Reading a nanobody interface on ribonuclease VapC

A tryptophan on one helix of the bacterial ribonuclease VapC marks this binding site, among nonpolar residues, loops and charged side chains.

Target: MSVLLDTHVWVWWLTARSPLPARERDALDALAGRRDLCLSAISLWEAQMLHSKARLEIPLALADWLEQAADERMLTVLPLDTAVVLALESLPRSFHGDPADRLIVATARSRRMPLATHDAAIRRSRAVPLWKA

Starting nanobody: QWQLVESGGGLVQAGGSLRLSCTASGFTLSNAFVGWYRQTAGNEREWVAFIHGGGITRYADSVKGRFTISRDNAKNTVYLQMNSLKPEDTAVYYCAALVPRPGGGRFVEAYWGQGTPVTVSS

Co-folded model of the target and the binder:
Amino acid sequence: MSVLLDTHVWVWWLTARSPLPARERDALDALAGRRDLCLSAISLWEAQMLHSKARLEIPLALADWLEQAADERMLTVLPLDTAVVLALESLPRSFHGDPADRLIVATARSRRMPLATHDAAIRRSRAVPLWKA
Amino acid sequence: QWQLVESGGGLVQAGGSLRLSCTASGFTLSNAFVGWYRQTAGNEREWVAFIHGGGITRYADSVKGRFTISRDNAKNTVYLQMNSLKPEDTAVYYCAALVPRPGGGRFVEAYWGQGTPVTVSS
Repeated sequence: MSVLLDTHVWVWWLTARSPLPARERDALDALAGRRDLCLSAISLWEAQMLHSKARLEIPLALADWLEQAADERMLTVLPLDTAVVLALESLPRSFHGDPADRLIVATARSRRMPLATHDAAIRRSRAVPLWKA
Repeated sequence: QWQLVESGGGLVQAGGSLRLSCTASGFTLSNAFVGWYRQTAGNEREWVAFIHGGGITRYADSVKGRFTISRDNAKNTVYLQMNSLKPEDTAVYYCAALVPRPGGGRFVEAYWGQGTPVTVSS
């Protein structure tokens, strides 16, 4: 079963001394080894935004980092397509996440996949099944 | 305290080999994004090789086929095996890992070792 990463979990998974519990990091490594990890294309854009704001300080060109961090040998990048856009219509009206969160949740809904996230608002929203390590 | 420590540098004849080590203490590298870089006097630091989760590796064109990056998570260490060394490989070699910086203006940042000098003589 494939799992969708939100942007923070994706980047944390790649860091040393990650805020992710060891159990979660080990489970994400296993999913990547089976090619069961997915990332929304919106997360690539969010990484660009973090980088432009000096919140993602990496010691190489952003393009080189994205090619490795989203390498197809470990995860599949899912596009923003019609199915994702239409899934926005099914989000609960009470879910007030920012545009990126809404698109990531819509991606998970359109593909019927659980979302790996530590975002409290997303987790409490019940808008998407949550991945449990 | 958090440390990244490079070791294994030294003086070697052209055509020789060296293995550099980057060992973390105070924190676990795990499958983190880790890179090797080098710097010659008067120049900007350049990337050499990267390794990240799943064992995916990449190399700068100038070192492809001669250098191999690898990781031993049990030893919390990333290695750079340097073969067929050339005088042009003379530099101070650094390793870097990305680390989180929650609560600040930065989401992640590069954490650097202090470097290990490599000299390749003719």

Every structure and binding effect here is computed by a predictive model, not measured. Numbering runs sequentially along each chain, without an antibody scheme.

1. Q: Would Leu98Arg in CDR3 change binding from that of the starting design? A: Yes, predicted binding is far weaker. Leu98 touches target Thr15, Ile58 and Trp65, with a backbone hydrogen bond to Ala16. Arginine instead pairs with target Asp71 and Glu72 in a different pose, suggesting that the original patch suits charge poorly.

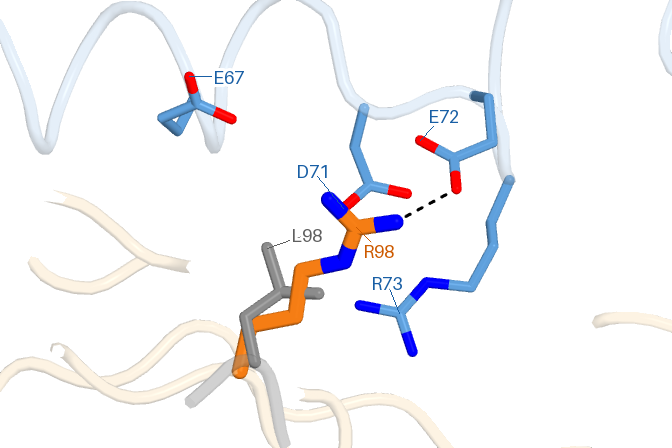
Leu98Arg near target Asp71 and Glu72, with the old binder overlaid on the new pose (old side chain gray, new orange, target blue). In every panel, a dashed line is a polar contact in that particular model; the description keeps to bonds found in a majority of the models.

2. Q: Is the CDR1 variant Ala32Thr a stronger binder? A: No, it is predicted to be weaker. Threonine keeps alanine's contacts with target Thr15 and Ala16, but binder Pro100 leaves target Pro19. The branched side chain may crowd a close fit.

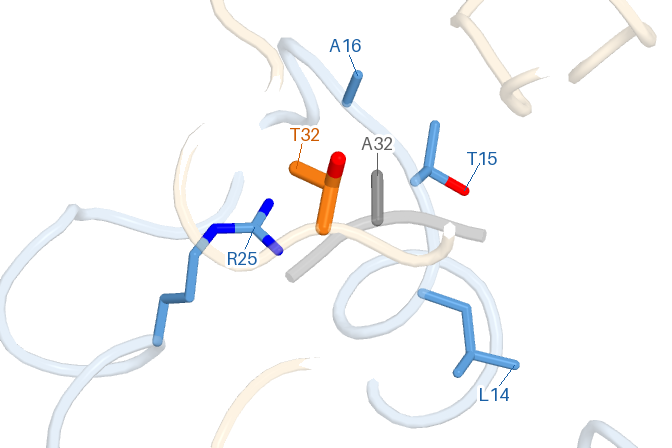
Ala32Thr beside target Thr15 and Ala16.

3. Q: Does Asn31Lys+Val108Met weaken or strengthen binding? A: It weakens predicted binding. Lys31 loses asparagine's hydrogen bond to target Asp29. In CDR3, Met108 keeps valine's contacts with target Val11, Thr15 and Leu56 and adds Trp65. Either edit could be responsible.

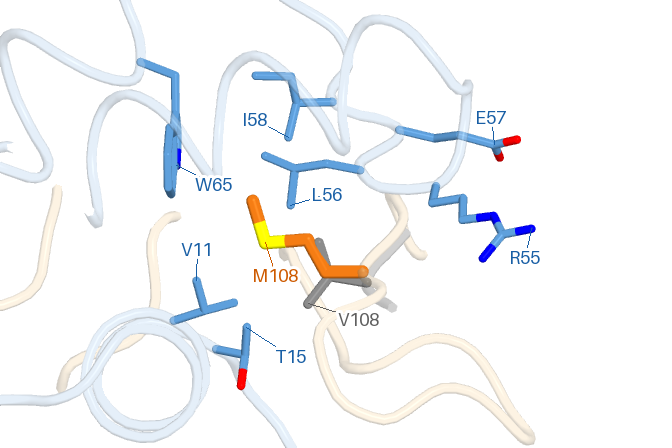
Val108Met among target Val11, Thr15, Leu56 and Trp65.

4. Q: Would His52Ser+Phe107Ser+Val108Asn bind differently from the running best? A: Yes, far more weakly in the model, with no reliable placement. The original residues touch target Met74, Arg55 and Leu56, respectively. Small polar replacements probably sacrifice that packing, though their effects cannot be separated.

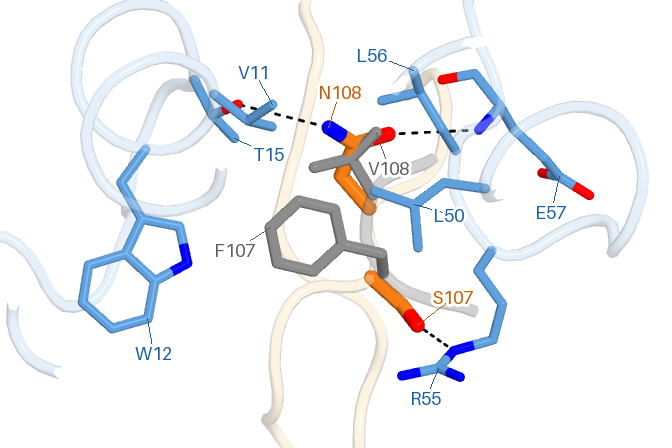
Phe107Ser+Val108Asn with target Val11, Arg55 and Leu56.

5. Q: Is Arg58Lys+Val99Asn a stronger binder? A: No, it is predicted to bind about as well. In CDR2, Lys58 trades arginine's salt bridge to target Asp71 for one to Glu67, perhaps an even exchange. Binder position 99 only grazes the target either way.

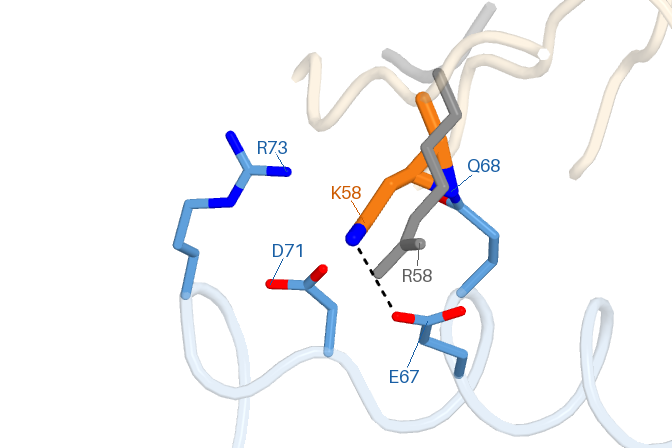
Arg58Lys near target Glu67 and Asp71.

6. Q: Does Arg106Trp in CDR3 weaken or strengthen binding? A: Neither; predicted binding is steady. Arginine merely brushes target Arg55, whereas tryptophan lies against target Thr7, His8, Trp12 and Leu50 and hydrogen-bonds to His8. The contacts do not explain why this brings no gain.

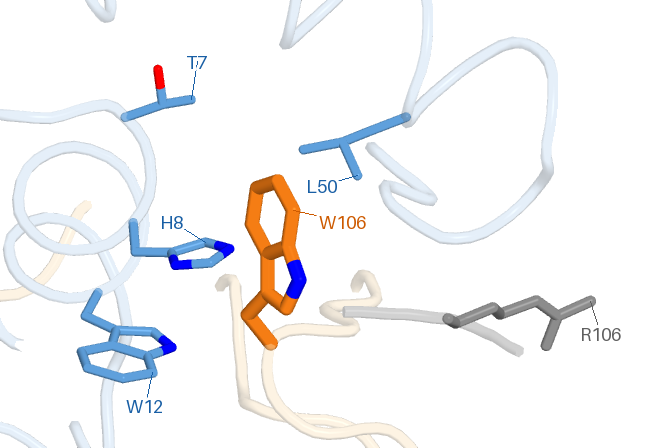
Arg106Trp by target His8, Trp12 and Leu50, with the old binder overlaid on the new pose.

7. Q: Would Ala32Phe change binding? A: Yes, predicted binding is far weaker, and the pose is uncertain. Together with the threonine result, this suggests little spare room against target Thr15 and Ala16.

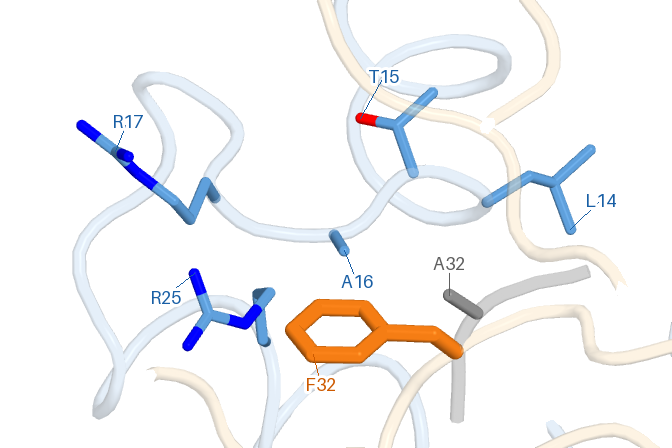
Ala32Phe with target Thr15, Ala16 and Arg25.

8. Q: Is Arg58Glu+Leu98Phe a stronger binder? A: No, it is predicted to be much weaker and cannot be placed reliably. Glutamate might repel target Asp71, arginine's former partner, while phenylalanine might overfill leucine's space by target Ile58 and Trp65.

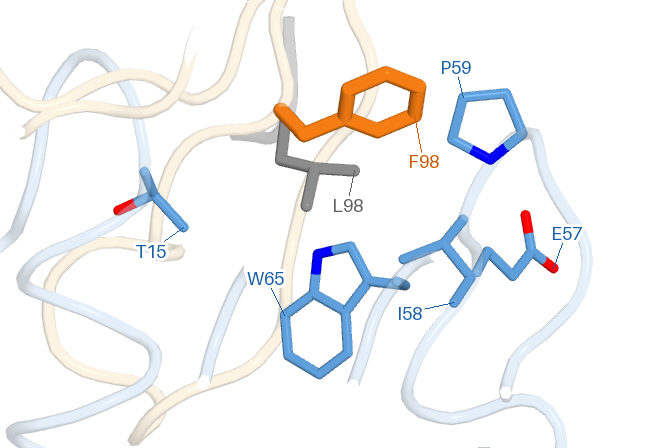
Leu98Phe overlaid on the earlier pose, near target Ile58 and Trp65.

9. Q: Does Ile56Asp in CDR2 weaken or strengthen binding? A: It greatly weakens predicted binding, leaving no dependable pose. Isoleucine rests against target Arg73. An acid could pair with that arginine, but lost nonpolar packing or repulsion from target Asp71 may matter more.

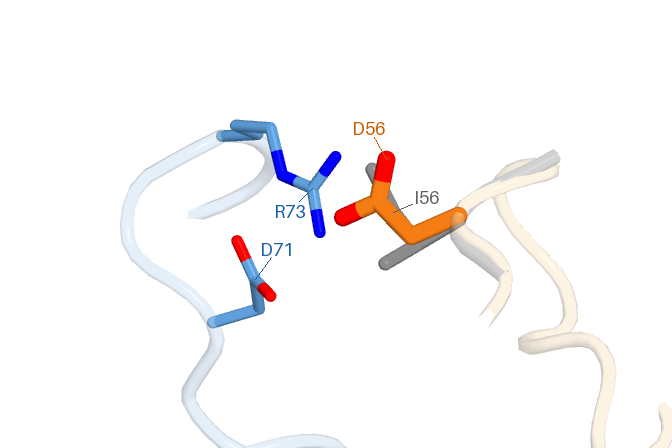
Ile56Asp overlaid on the earlier pose, near target Asp71 and Arg73.

10. Q: Would Phe107Arg+Val108Pro bind differently? A: Yes, far more weakly in the model, with its position unresolved. Phe107 leans on target Arg55, which arginine could repel. Val108 forms backbone hydrogen bonds with target Arg55 and Glu57, a pairing that proline, lacking an amide hydrogen, could disrupt.

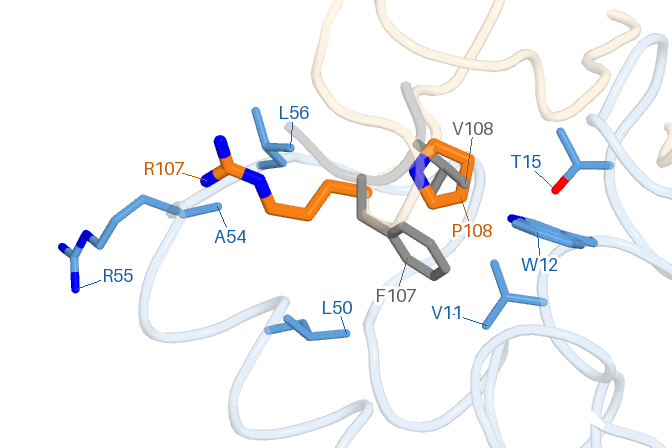
Phe107Arg+Val108Pro with target Arg55 and Leu56.

11. Q: Is Asn31Met a stronger binder? A: No, predicted binding is similar, so the start remains the running best. Methionine gives up the hydrogen bond to target Asp29 but reaches Trp13. Gains and losses here and elsewhere may cancel.

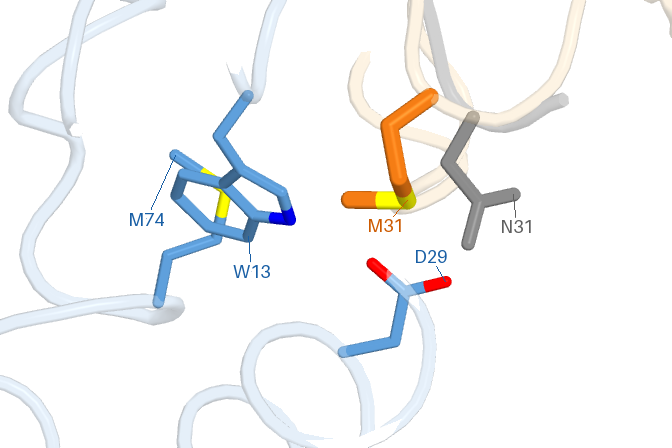
Asn31Met beside target Trp13 and Asp29.

12. Q: Does Pro100Leu in CDR3 weaken or strengthen binding? A: It strengthens predicted binding, and this design becomes the running best. Proline touches target Thr15, Arg17 and Pro19; leucine touches Ser18 and Pro19. A less constrained backbone may let CDR3 fit this target loop better.

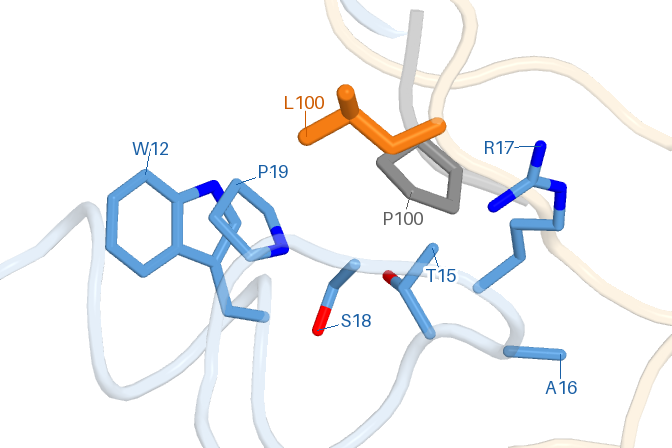
Pro100Leu along target Thr15 to Pro19.

13. Q: Would Arg58Asn+Arg106Leu bind differently from the running best? A: Yes, far more strongly in the model, and both edits carry forward. Asn58 exchanges the salt bridge to target Asp71 for hydrogen bonds to Gln68 and Arg73, removing a like charge near Arg73. Leu106 settles against target His8, Val11 and Leu50, which arginine missed, and binder Arg101 gains a salt bridge to target Glu57. Neither edit can take sole credit.

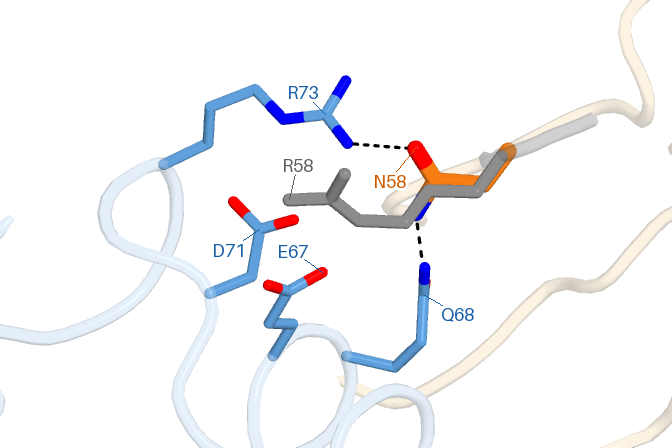
Arg58Asn near target Gln68, Asp71 and Arg73.

14. Q: Is Asn31Arg+Ala32Trp a stronger binder? A: No, it is predicted to be far weaker. Both new residues reach target Arg25, and Arg31 pairs with target Asp26. However, binder Phe27 leaves target Ala16 and Arg17, and binder Phe33 loses its backbone hydrogen bond to target Leu14. Added bulk plausibly displaces CDR1.

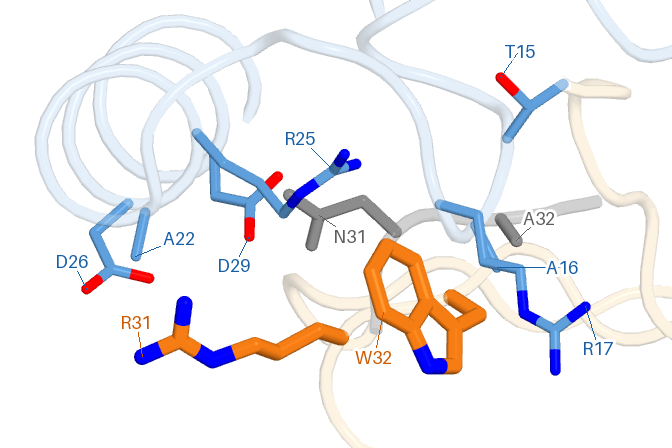
Asn31Arg+Ala32Trp near target Ala16, Arg25 and Asp26.

15. Q: Does His52Phe+Leu106Arg+Glu109Tyr weaken or strengthen binding? A: It sharply weakens predicted binding. Phe52 lacks histidine's hydrogen bond to the target Gln68 backbone, and Arg106 keeps target His8 but loses Val11 and Leu50. These losses may outweigh Tyr109's removal of a like charge near target Glu57.

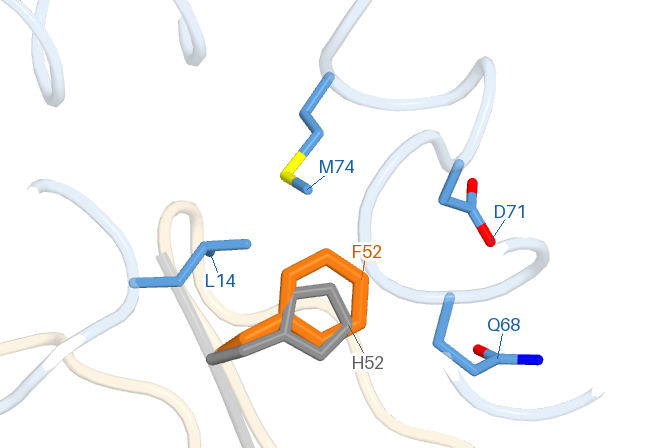
His52Phe among target Leu14, Gln68 and Met74.

16. Q: Would Asn31Trp+Gly54Asn change binding? A: Yes, it is predicted to be far weaker. Binder position 31 moves from target Asp29 to Ala22, Arg25 and Asp26, while Asn54 in CDR2 meets target Asp29. Binder Ala32 and Phe33 lose target Thr15 and Trp65, respectively, so the new contacts may come at the cost of central packing.

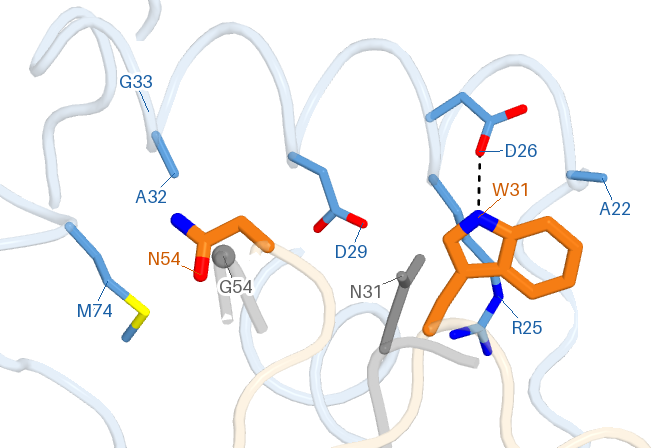
Asn31Trp+Gly54Asn near target Arg25, Asp26 and Asp29.

17. Q: Is Gly54Ile+Asn58Arg+Gly104Ser a stronger binder? A: Yes, it is predicted to be stronger and becomes the running best. Ile54 covers target Asp29, Ala32 and Met74, where glycine made little contact. Arg58 trades asparagine's hydrogen bonds for the salt bridge to target Asp71, and position 104 in CDR3 still makes no lasting contact. The added packing is a plausible cause, though not an isolated one.

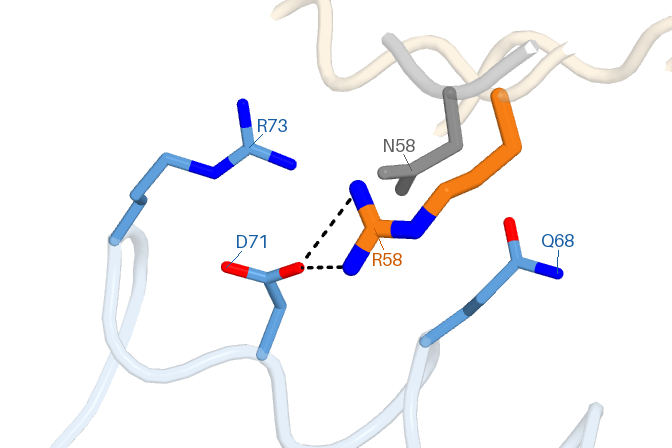
Asn58Arg near target Gln68, Asp71 and Arg73.

18. Q: Does Phe50Tyr+Gly53Leu+Ser104Pro weaken or strengthen binding? A: It weakens predicted binding. In CDR2, Tyr50 keeps phenylalanine's contacts with target Leu60 and Gln68, and Leu53 gains target Trp13; Pro104 only skims target Arg55. Binder Asn31 loses target Trp13 and Arg25, and binder Phe33 loses packing against target Leu14, perhaps because leucine crowds them.

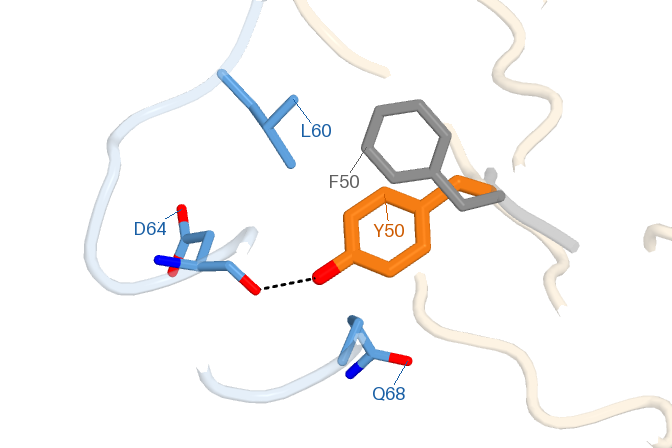
Phe50Tyr beside target Leu60 and Gln68.

The best overall is design 17, which differs from the start by Gly54Ile+Pro100Leu+Gly104Ser+Arg106Leu and is predicted to bind far more strongly, with a confidently modelled interface.

Final nanobody: QWQLVESGGGLVQAGGSLRLSCTASGFTLSNAFVGWYRQTAGNEREWVAFIHGIGITRYADSVKGRFTISRDNAKNTVYLQMNSLKPEDTAVYYCAALVLRPGSGLFVEAYWGQGTPVTVSS

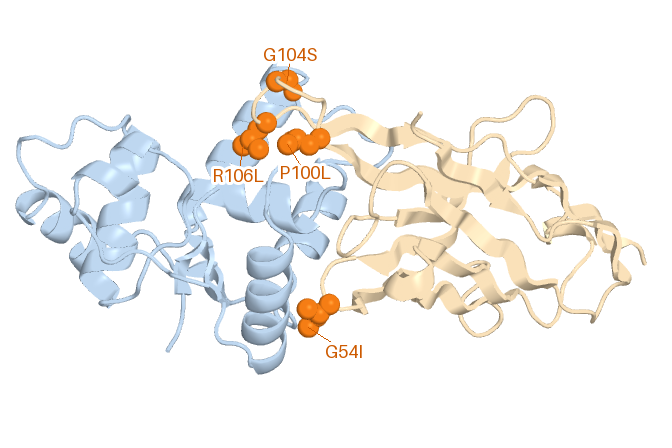
The final complex, with the target pale blue, the binder pale orange and side chains that differ from the start as orange spheres.

For this target, the predictions favor nonpolar packing supported by backbone hydrogen bonds. Binder Phe33 lies against target Trp65, while binder Leu98 and Val108 combine aliphatic packing with backbone pairing to the target's loops. Leucine at binder position 100 is the only gain isolated by a single edit; Leu106 and Ile54 appear in improved combinations. The predictions also favor keeping the binder's small Ala32, nonpolar Ile56 and, less certainly, His52 and Phe107, while position 58 accommodates arginine, lysine or asparagine in the combinations tried.

They disfavor added bulk at binder position 32, aspartate at 56 and arginine at 98. Combined edits also caution against glutamate at 58 and asparagine or proline at 108. Extra contacts alone do not ensure better predicted binding, especially when they displace existing ones.